# Fitting a nanobody to a strand and its neighboring helices on RelE

A protein surface where a strand runs beside helices poses a mixed chemical problem. The strand's backbone offers hydrogen bonds with strict geometry, hydrophobic side chains need partners of matching shape, and nearby charges need water or a polar neighbor. Here that surface belongs to Rickettsia RelE, the cytotoxic translational repressor of a toxin-antitoxin system, and the binder is a 123-residue nanobody. Every structure and binding outcome below comes from computation, not experiment.

The target sequence: MKEIILEKRIIKILDRYPENHQRKIKNKILALINNSVTNGSKLLVGYHDFYRCDIGEYRIIYCFNETTIYVILVGKGNDSEGYKLLKNIF

The starting nanobody: QVQLQESGGGLVQAGGSLRLSCTTSGRTSSIYILSWFRQAPGEEREFVGAILVGLGTTYYADSVKGRFTISRDNAKNTFYLQMNSLKTEDTAVYYCAAETFTGILSPVRADYWGQGTQVTVSS

Predicted complex (target, then binder):
Amino acid sequence: MKEIILEKRIIKILDRYPENHQRKIKNKILALINNSVTNGSKLLVGYHDFYRCDIGEYRIIYCFNETTIYVILVGKGNDSEGYKLLKNIF
Amino acid sequence: QVQLQESGGGLVQAGGSLRLSCTTSGRTSSIYILSWFRQAPGEEREFVGAILVGLGTTYYADSVKGRFTISRDNAKNTFYLQMNSLKTEDTAVYYCAAETFTGILSPVRADYWGQGTQVTVSS
């Protein structure tokens, strides 16, 4: 059973979405506690150790170890937008 | 913004059963994890069990697995701890607790706490 870590910027991004979308995204993130590679999770192209999972129009980019899941990005589905934000973080 | 209130505590003989209730109020739509903790005199508060609100998945401490069950009634904003096969070691103040969506999410932590209800298991 893992814990999930999110930076304050992820919380702020989620707060801008409609409440029903926020709940779906948050529940998708919480499901990673049970299984860090869920049905539909994929390795992010061009990045080892980063995974993507989807919920509706949203993408969640994350990585994990034996104890912890790190949520790196949450955003609407656009491959270039996800990579752009990822480069800005690292 | 979230209040929690326990009820159902009391005195019970070893081997007996007791059901605790926790009623949530306030911004209940912000709750993602509901949990039970307990604290015996002179000991640290310990995790008992939790439920992921939207998913229904439950977690239990090893000391209570198979004896305690968490369930929830969404319509009443209430969740329960069914305690069976009680032992004297289960004597404690039991707290219900809630976690909202914050920077660290875990079944074993909480943001909001109830006042506690005493459970005493006699031999």

Numbering is sequential along each chain rather than by an antibody scheme. In each round, a script mutates the parent sequence, meaning the best design so far.

## CDR1 and CDR2 against the helix

Would Y32G with I33P, both in CDR1, compromise the binder's hold on the target? Yes, the predicted hold is far weaker. In the parent sequence, binder Tyr32 lies against target Arg23, Lys26 and Leu30, while binder Ile33 grazes Leu30. The variant has no reliable modelled placement. Glycine removes an aromatic ring and proline constrains the backbone, so either could be responsible.

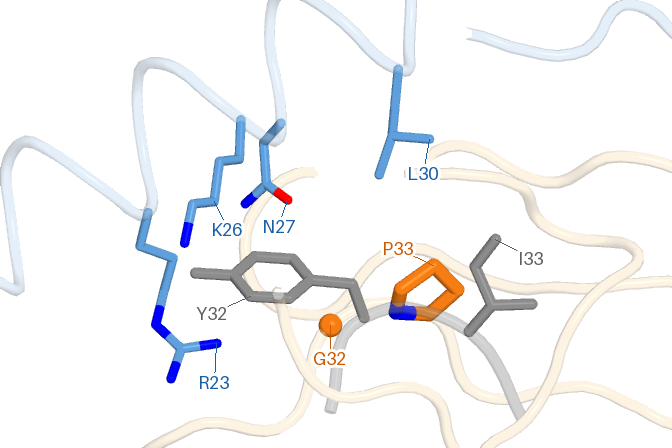
Y32G and I33P, with old side chains in gray and new ones in orange, beside target Arg23, Lys26, Asn27 and Leu30 in blue. Dashes in these pictures mark polar contacts in a single prediction; the discussion ignores those that don't recur across predictions.

Does G54Y in CDR2 affect how the nanobody binds? It seems to: predicted binding weakens sharply. Binder Gly54 only brushes target Asn27, and with tyrosine there the complex cannot be modelled with confidence. The loop may lack room for a ring, or may need a backbone shape that favors glycine.

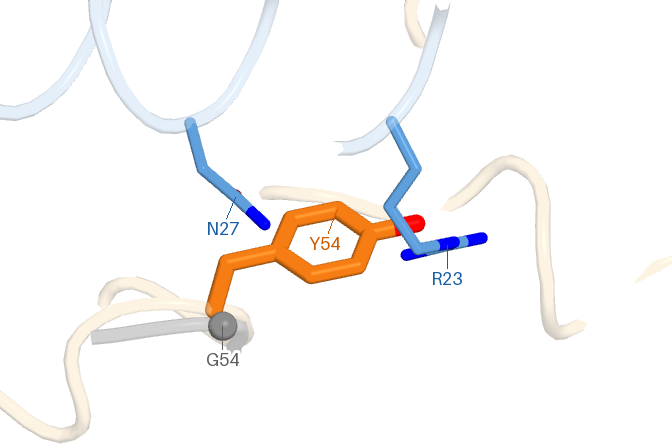
The G54Y variant laid onto the earlier design's pose, near target Arg23 and Asn27.

## CDR3 along the strand

Is T102S in CDR3 a good idea or a bad one for binding? A good one: predicted affinity rises, and Ser102 joins the parent sequence. Like threonine, it makes only glancing contact with target Leu6 and Ile11, while elsewhere binder Tyr59 gains packing against target Asn34. Losing a methyl group might help the loop settle, but the local contacts do not explain the gain.

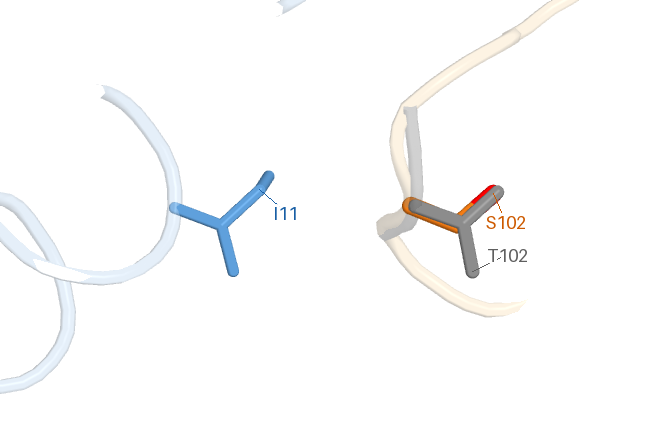
T102S beside target Ile11.

Would G103S with L105F, both in CDR3, loosen the hold? Yes, the computed loss is large. Binder Gly103 and Leu105 form backbone hydrogen bonds with target Leu6 and Ile4, respectively, and Leu105 rests against target Leu6 and Leu30. No trustworthy pose emerges for the variant. Added bulk could disrupt this close pairing, though this round cannot assign the blame.

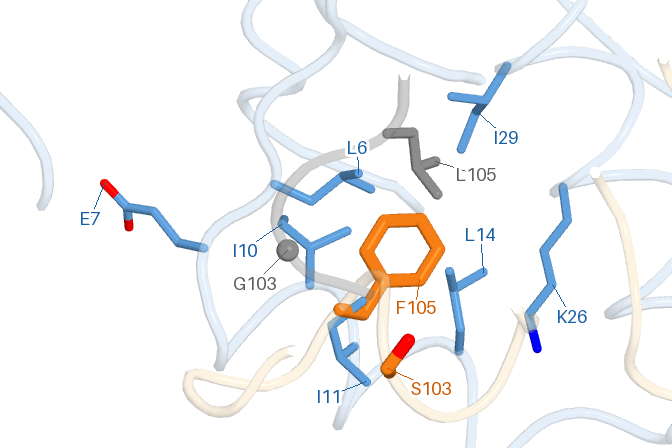
L105F and G103S laid onto the earlier design's pose, among target Leu6, Glu7, Ile10, Ile11, Leu14, Lys26 and Ile29.

Do I104R and V108T in CDR3 make a difference? They seem to: predicted binding improves, and both are carried forward. Binder Ile104 scarcely reaches target Glu3 and Ile4, whereas Arg104 forms a salt bridge with Glu3 and leans on target Ile5. Binder position 108 just skims target Met1 before and after. Arginine's positive tip and long stem suit an acid beside a hydrophobic residue, although neither mutation is tested alone.

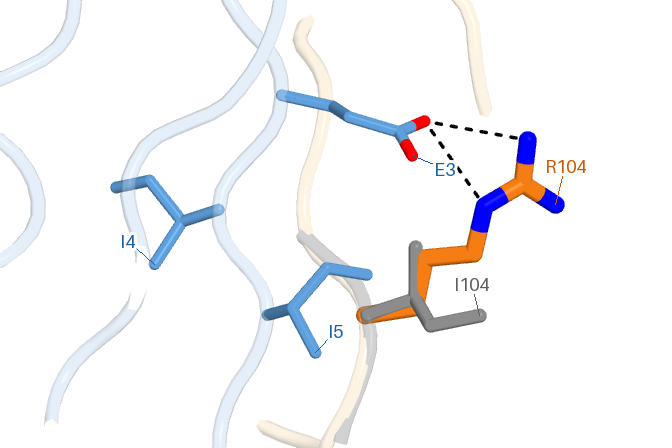
I104R alongside target Glu3, Ile4 and Ile5.

How about G103S by itself, good or bad for binding? Neither, really: predicted binding holds steady, and glycine stays. Serine preserves the backbone hydrogen bond to target Leu6, though binder Phe101 loses contact with target Leu14. This tolerance points toward L105F as the trouble in the earlier pair, with the caveat that the parent sequence has since changed.

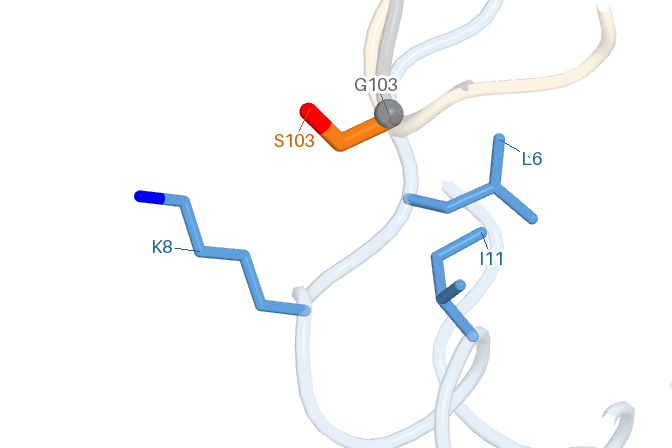
G103S near target Leu6, Lys8 and Ile11.

Would the reversal S102T compromise the hold? Yes, it is predicted to weaken, so serine remains. Both residues sit at the fringe of target Leu6 and Ile11. Binder Phe101 again loses target Leu14, but that came at no clear cost in the previous round. The preference for serine is consistent, and its cause is unclear.

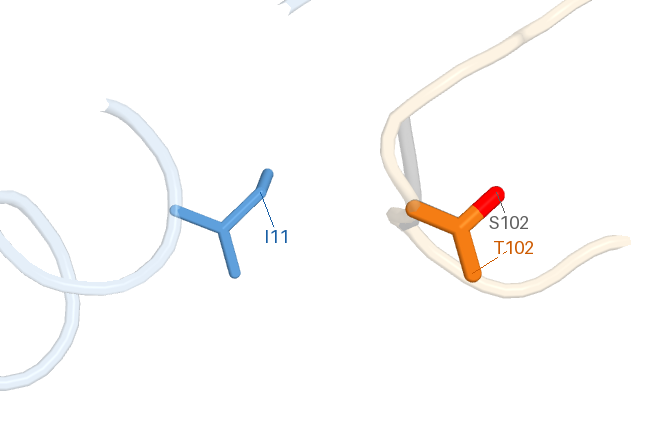
S102T next to target Ile11.

## Around the edges of CDR1 and CDR3

Does I33T in CDR1 affect binding? Apparently so: computed binding falls steeply. Binder Ile33 makes only slight contact with target Leu30, and threonine makes no lasting target contact. So small a difference hardly explains the drop. Isoleucine may instead support the binding loops through hydrophobic packing within the nanobody.

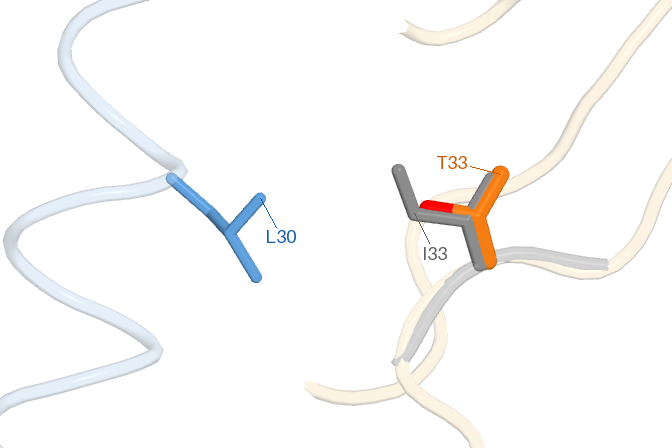
Binder mutation I33T near target Leu30.

Is P107Y in CDR3 a good move or a bad one? A bad one, with a large predicted drop. Binder Pro107 nestles against target Met1 and Ile33, while tyrosine merely grazes Met1. Binder Phe47, Phe101 and Leu105 also lose their packing on target Met1, Leu14 and Leu6, respectively. Proline's compact, rigid ring probably helps set the shape of the loop.

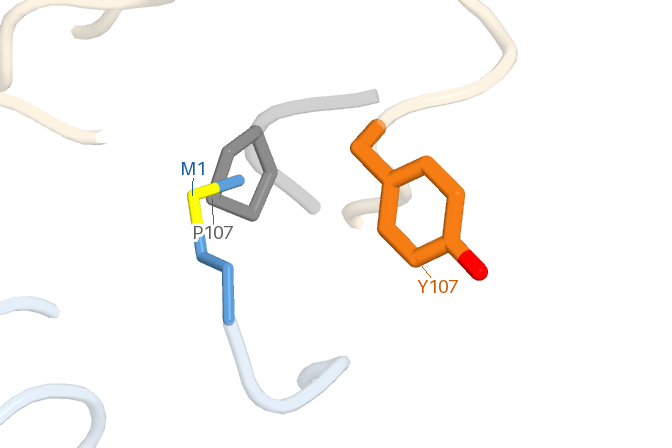
P107Y near target Met1, with the old binder laid onto the new pose.

Would E99Q in CDR3 weaken the grip? Unlikely: the modelled grip tightens, and Gln99 enters the parent sequence. Neither residue contacts the target consistently, so there is no direct explanation. Swapping a carboxylate for a similarly sized amide removes a negative charge, which might favor the loop's bound shape or change longer-range electrostatics.

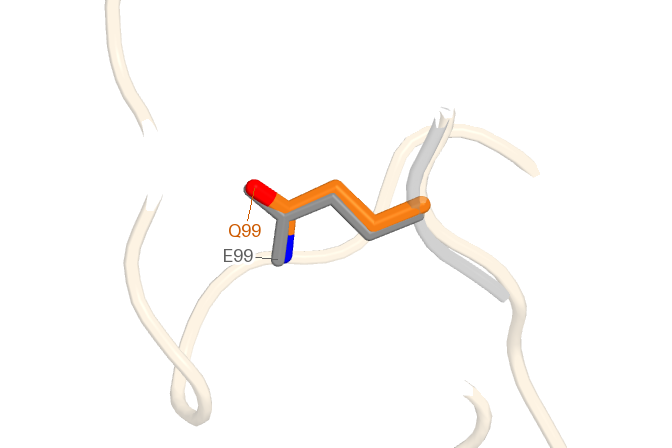
E99Q, with no target residue close enough to be drawn.

Does I33N in CDR1 change how the nanobody binds? It seems to: predicted binding weakens. Asparagine gives up isoleucine's light touch on target Leu30. Binder Ser29 also loses its backbone hydrogen bond to target Arg23, and binder Tyr32 stops packing against target Arg23 and Lys26. Together with I33T, this suggests that a polar residue here supports CDR1 poorly.

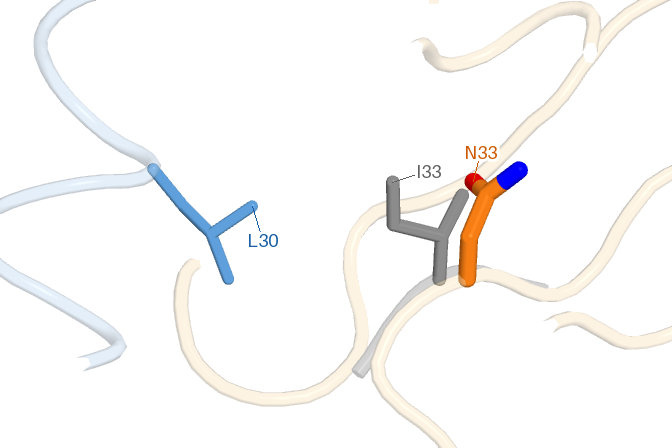
Binder mutation I33N beside target Leu30.

## CDR2 and CDR3 across the hydrophobic patch

Are L55Q in CDR2 and G103V in CDR3 good or bad for binding? Neither: the prediction is about level, and the pair is not kept. Binder Leu55 covers target Asn27, Leu30 and Ala31, while glutamine retains only Ala31. Binder Val103 keeps the backbone bond to target Leu6 and adds packing on Leu6 and Lys8. Elsewhere, binder Tyr32, Ile33 and Thr57 pick up target Asn27, Leu30 and Asn34, respectively, as binder Ser29 loses its bond to target Arg23. The gains and losses may cancel.

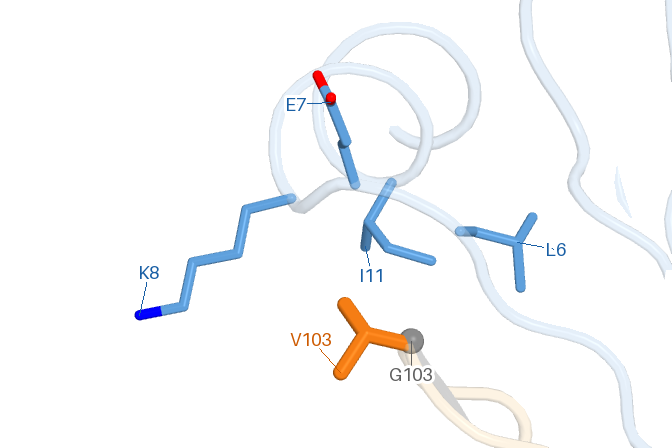
G103V among target Leu6, Glu7, Lys8 and Ile11.

Would F101Y in CDR3 compromise the hold? Yes, a weaker hold is predicted. Binder Phe101 sits among target Leu6, Ile11, Leu14, Lys26 and Ile29, but tyrosine keeps only Leu6 and Lys26. Binder Ser29, Leu55 and Leu105 lose contacts too. The sole addition is a hydroxyl, which this largely nonpolar pocket probably accommodates poorly.

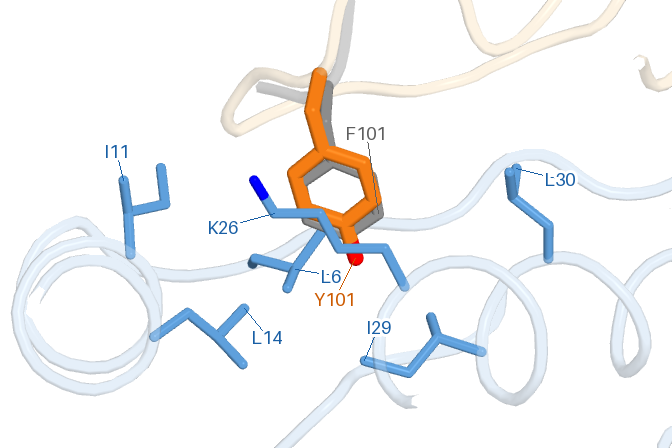
F101Y among target Leu6, Ile11, Leu14, Lys26, Ile29 and Leu30.

Do F101Q and L105Y together in CDR3 affect binding? They appear to: modelled binding is far weaker. Binder Gln101 hydrogen-bonds to target Lys26 and lies against it, but abandons phenylalanine's hydrophobic partners. Binder Tyr105 retains leucine's contacts, while binder Tyr32 and Leu55 lose some packing on the helix. Vacating the pocket is a plausible cost, but the pair cannot separate the two effects.

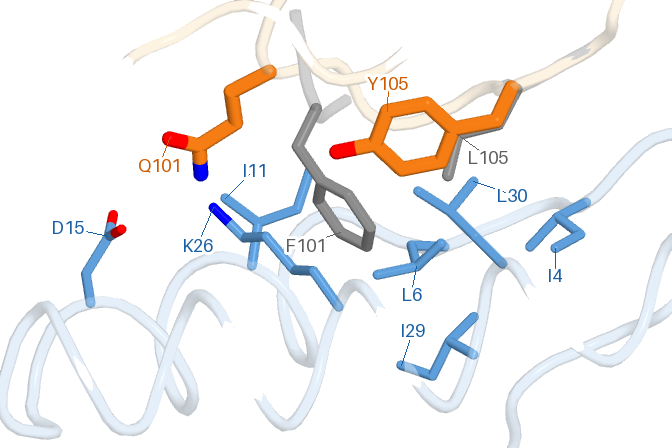
L105Y and F101Q with target Ile4, Leu6, Ile11, Asp15, Lys26, Ile29 and Leu30.

Is L55D in CDR2 a good idea or a bad one? Neither, really: expected affinity stays about the same, and leucine remains. Aspartate trades leucine's packing on target Asn27, Leu30 and Ala31 for a faint touch on Ala31. Binder Tyr32, Ile33 and Thr57 gain the same contacts as in the L55Q round, while binder Tyr59 loses packing on target Asn34. Neighbors seem able to compensate at this position.

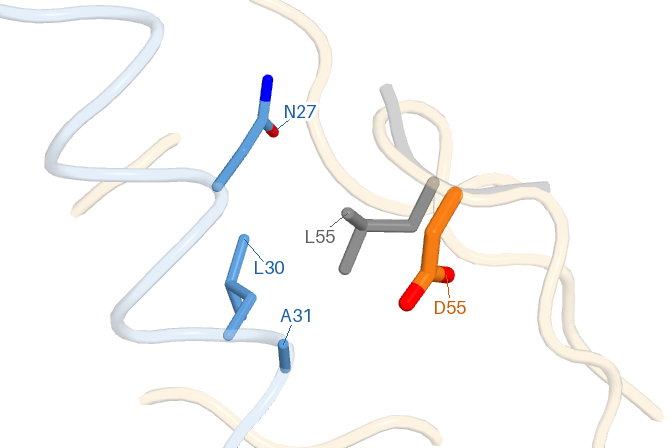
L55D beside target Asn27, Leu30 and Ala31.

Would L105Y alone loosen the hold? Yes, and the predicted loss is large. The backbone bond to target Ile4 survives, but leucine's packing on target Ile4, Leu6 and Leu30 disappears. Binder Arg104 and Pro107 lose target Ile5 and Ile33, respectively, and binder Tyr59 loses its hydrogen bond to target Asn34. Tyrosine does pack when paired with F101Q, yet every variant with an aromatic residue at 105 fares far worse, suggesting that leucine's smaller, branched shape fits better.

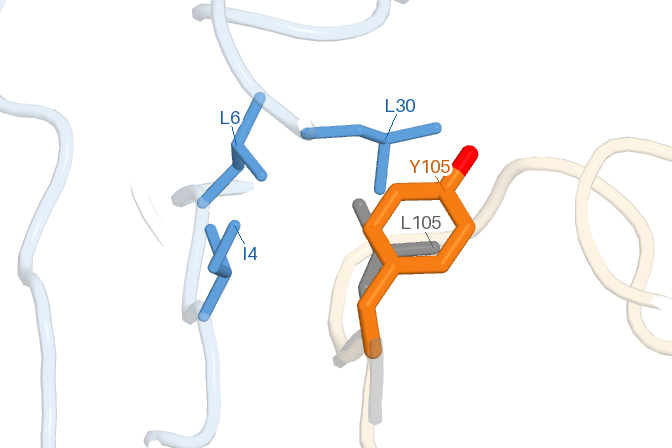
L105Y near target Ile4, Leu6 and Leu30.

## The whole interface

The best design carries E99Q, T102S, I104R and V108T. It is predicted to bind far better than the starting nanobody, and its interface is modelled with confidence.

Its sequence: QVQLQESGGGLVQAGGSLRLSCTTSGRTSSIYILSWFRQAPGEEREFVGAILVGLGTTYYADSVKGRFTISRDNAKNTFYLQMNSLKTEDTAVYYCAAQTFSGRLSPTRADYWGQGTQVTVSS

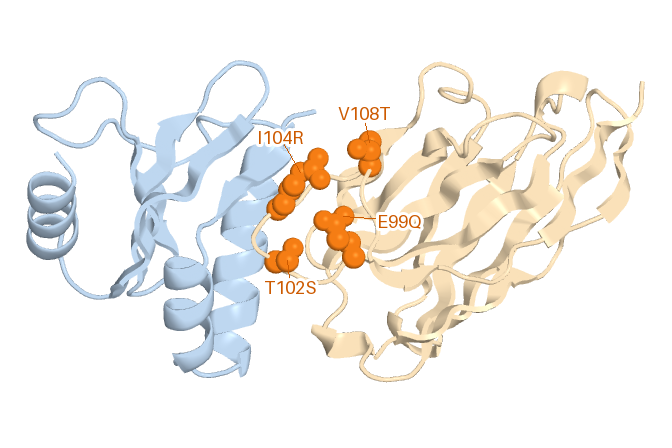
The final complex, with the target in pale blue, the binder in pale orange and side chains that differ from the start as orange spheres.

The predictions favor a CDR3 that pairs with the target strand through the backbones of binder positions 103 and 105. Binder Phe101 should fill the hydrophobic pocket, Leu105 should pack between strand and helix, and Pro107 should rest on target Met1 and Ile33. Binder Tyr32 and Tyr59 add aromatic packing and hydrogen bonds along the helix.

Around that core, the predictions prefer serine at binder position 102, neutral glutamine at 99 and, tested only alongside Thr108, arginine at 104 facing target Glu3. Binder positions 55 and 103 tolerate some variety. The changes to avoid in the binder are polar groups at 101, aromatic rings at 105, tyrosine at 54 or 107, and polar replacements for its Ile33, which seems to matter despite hardly meeting the target.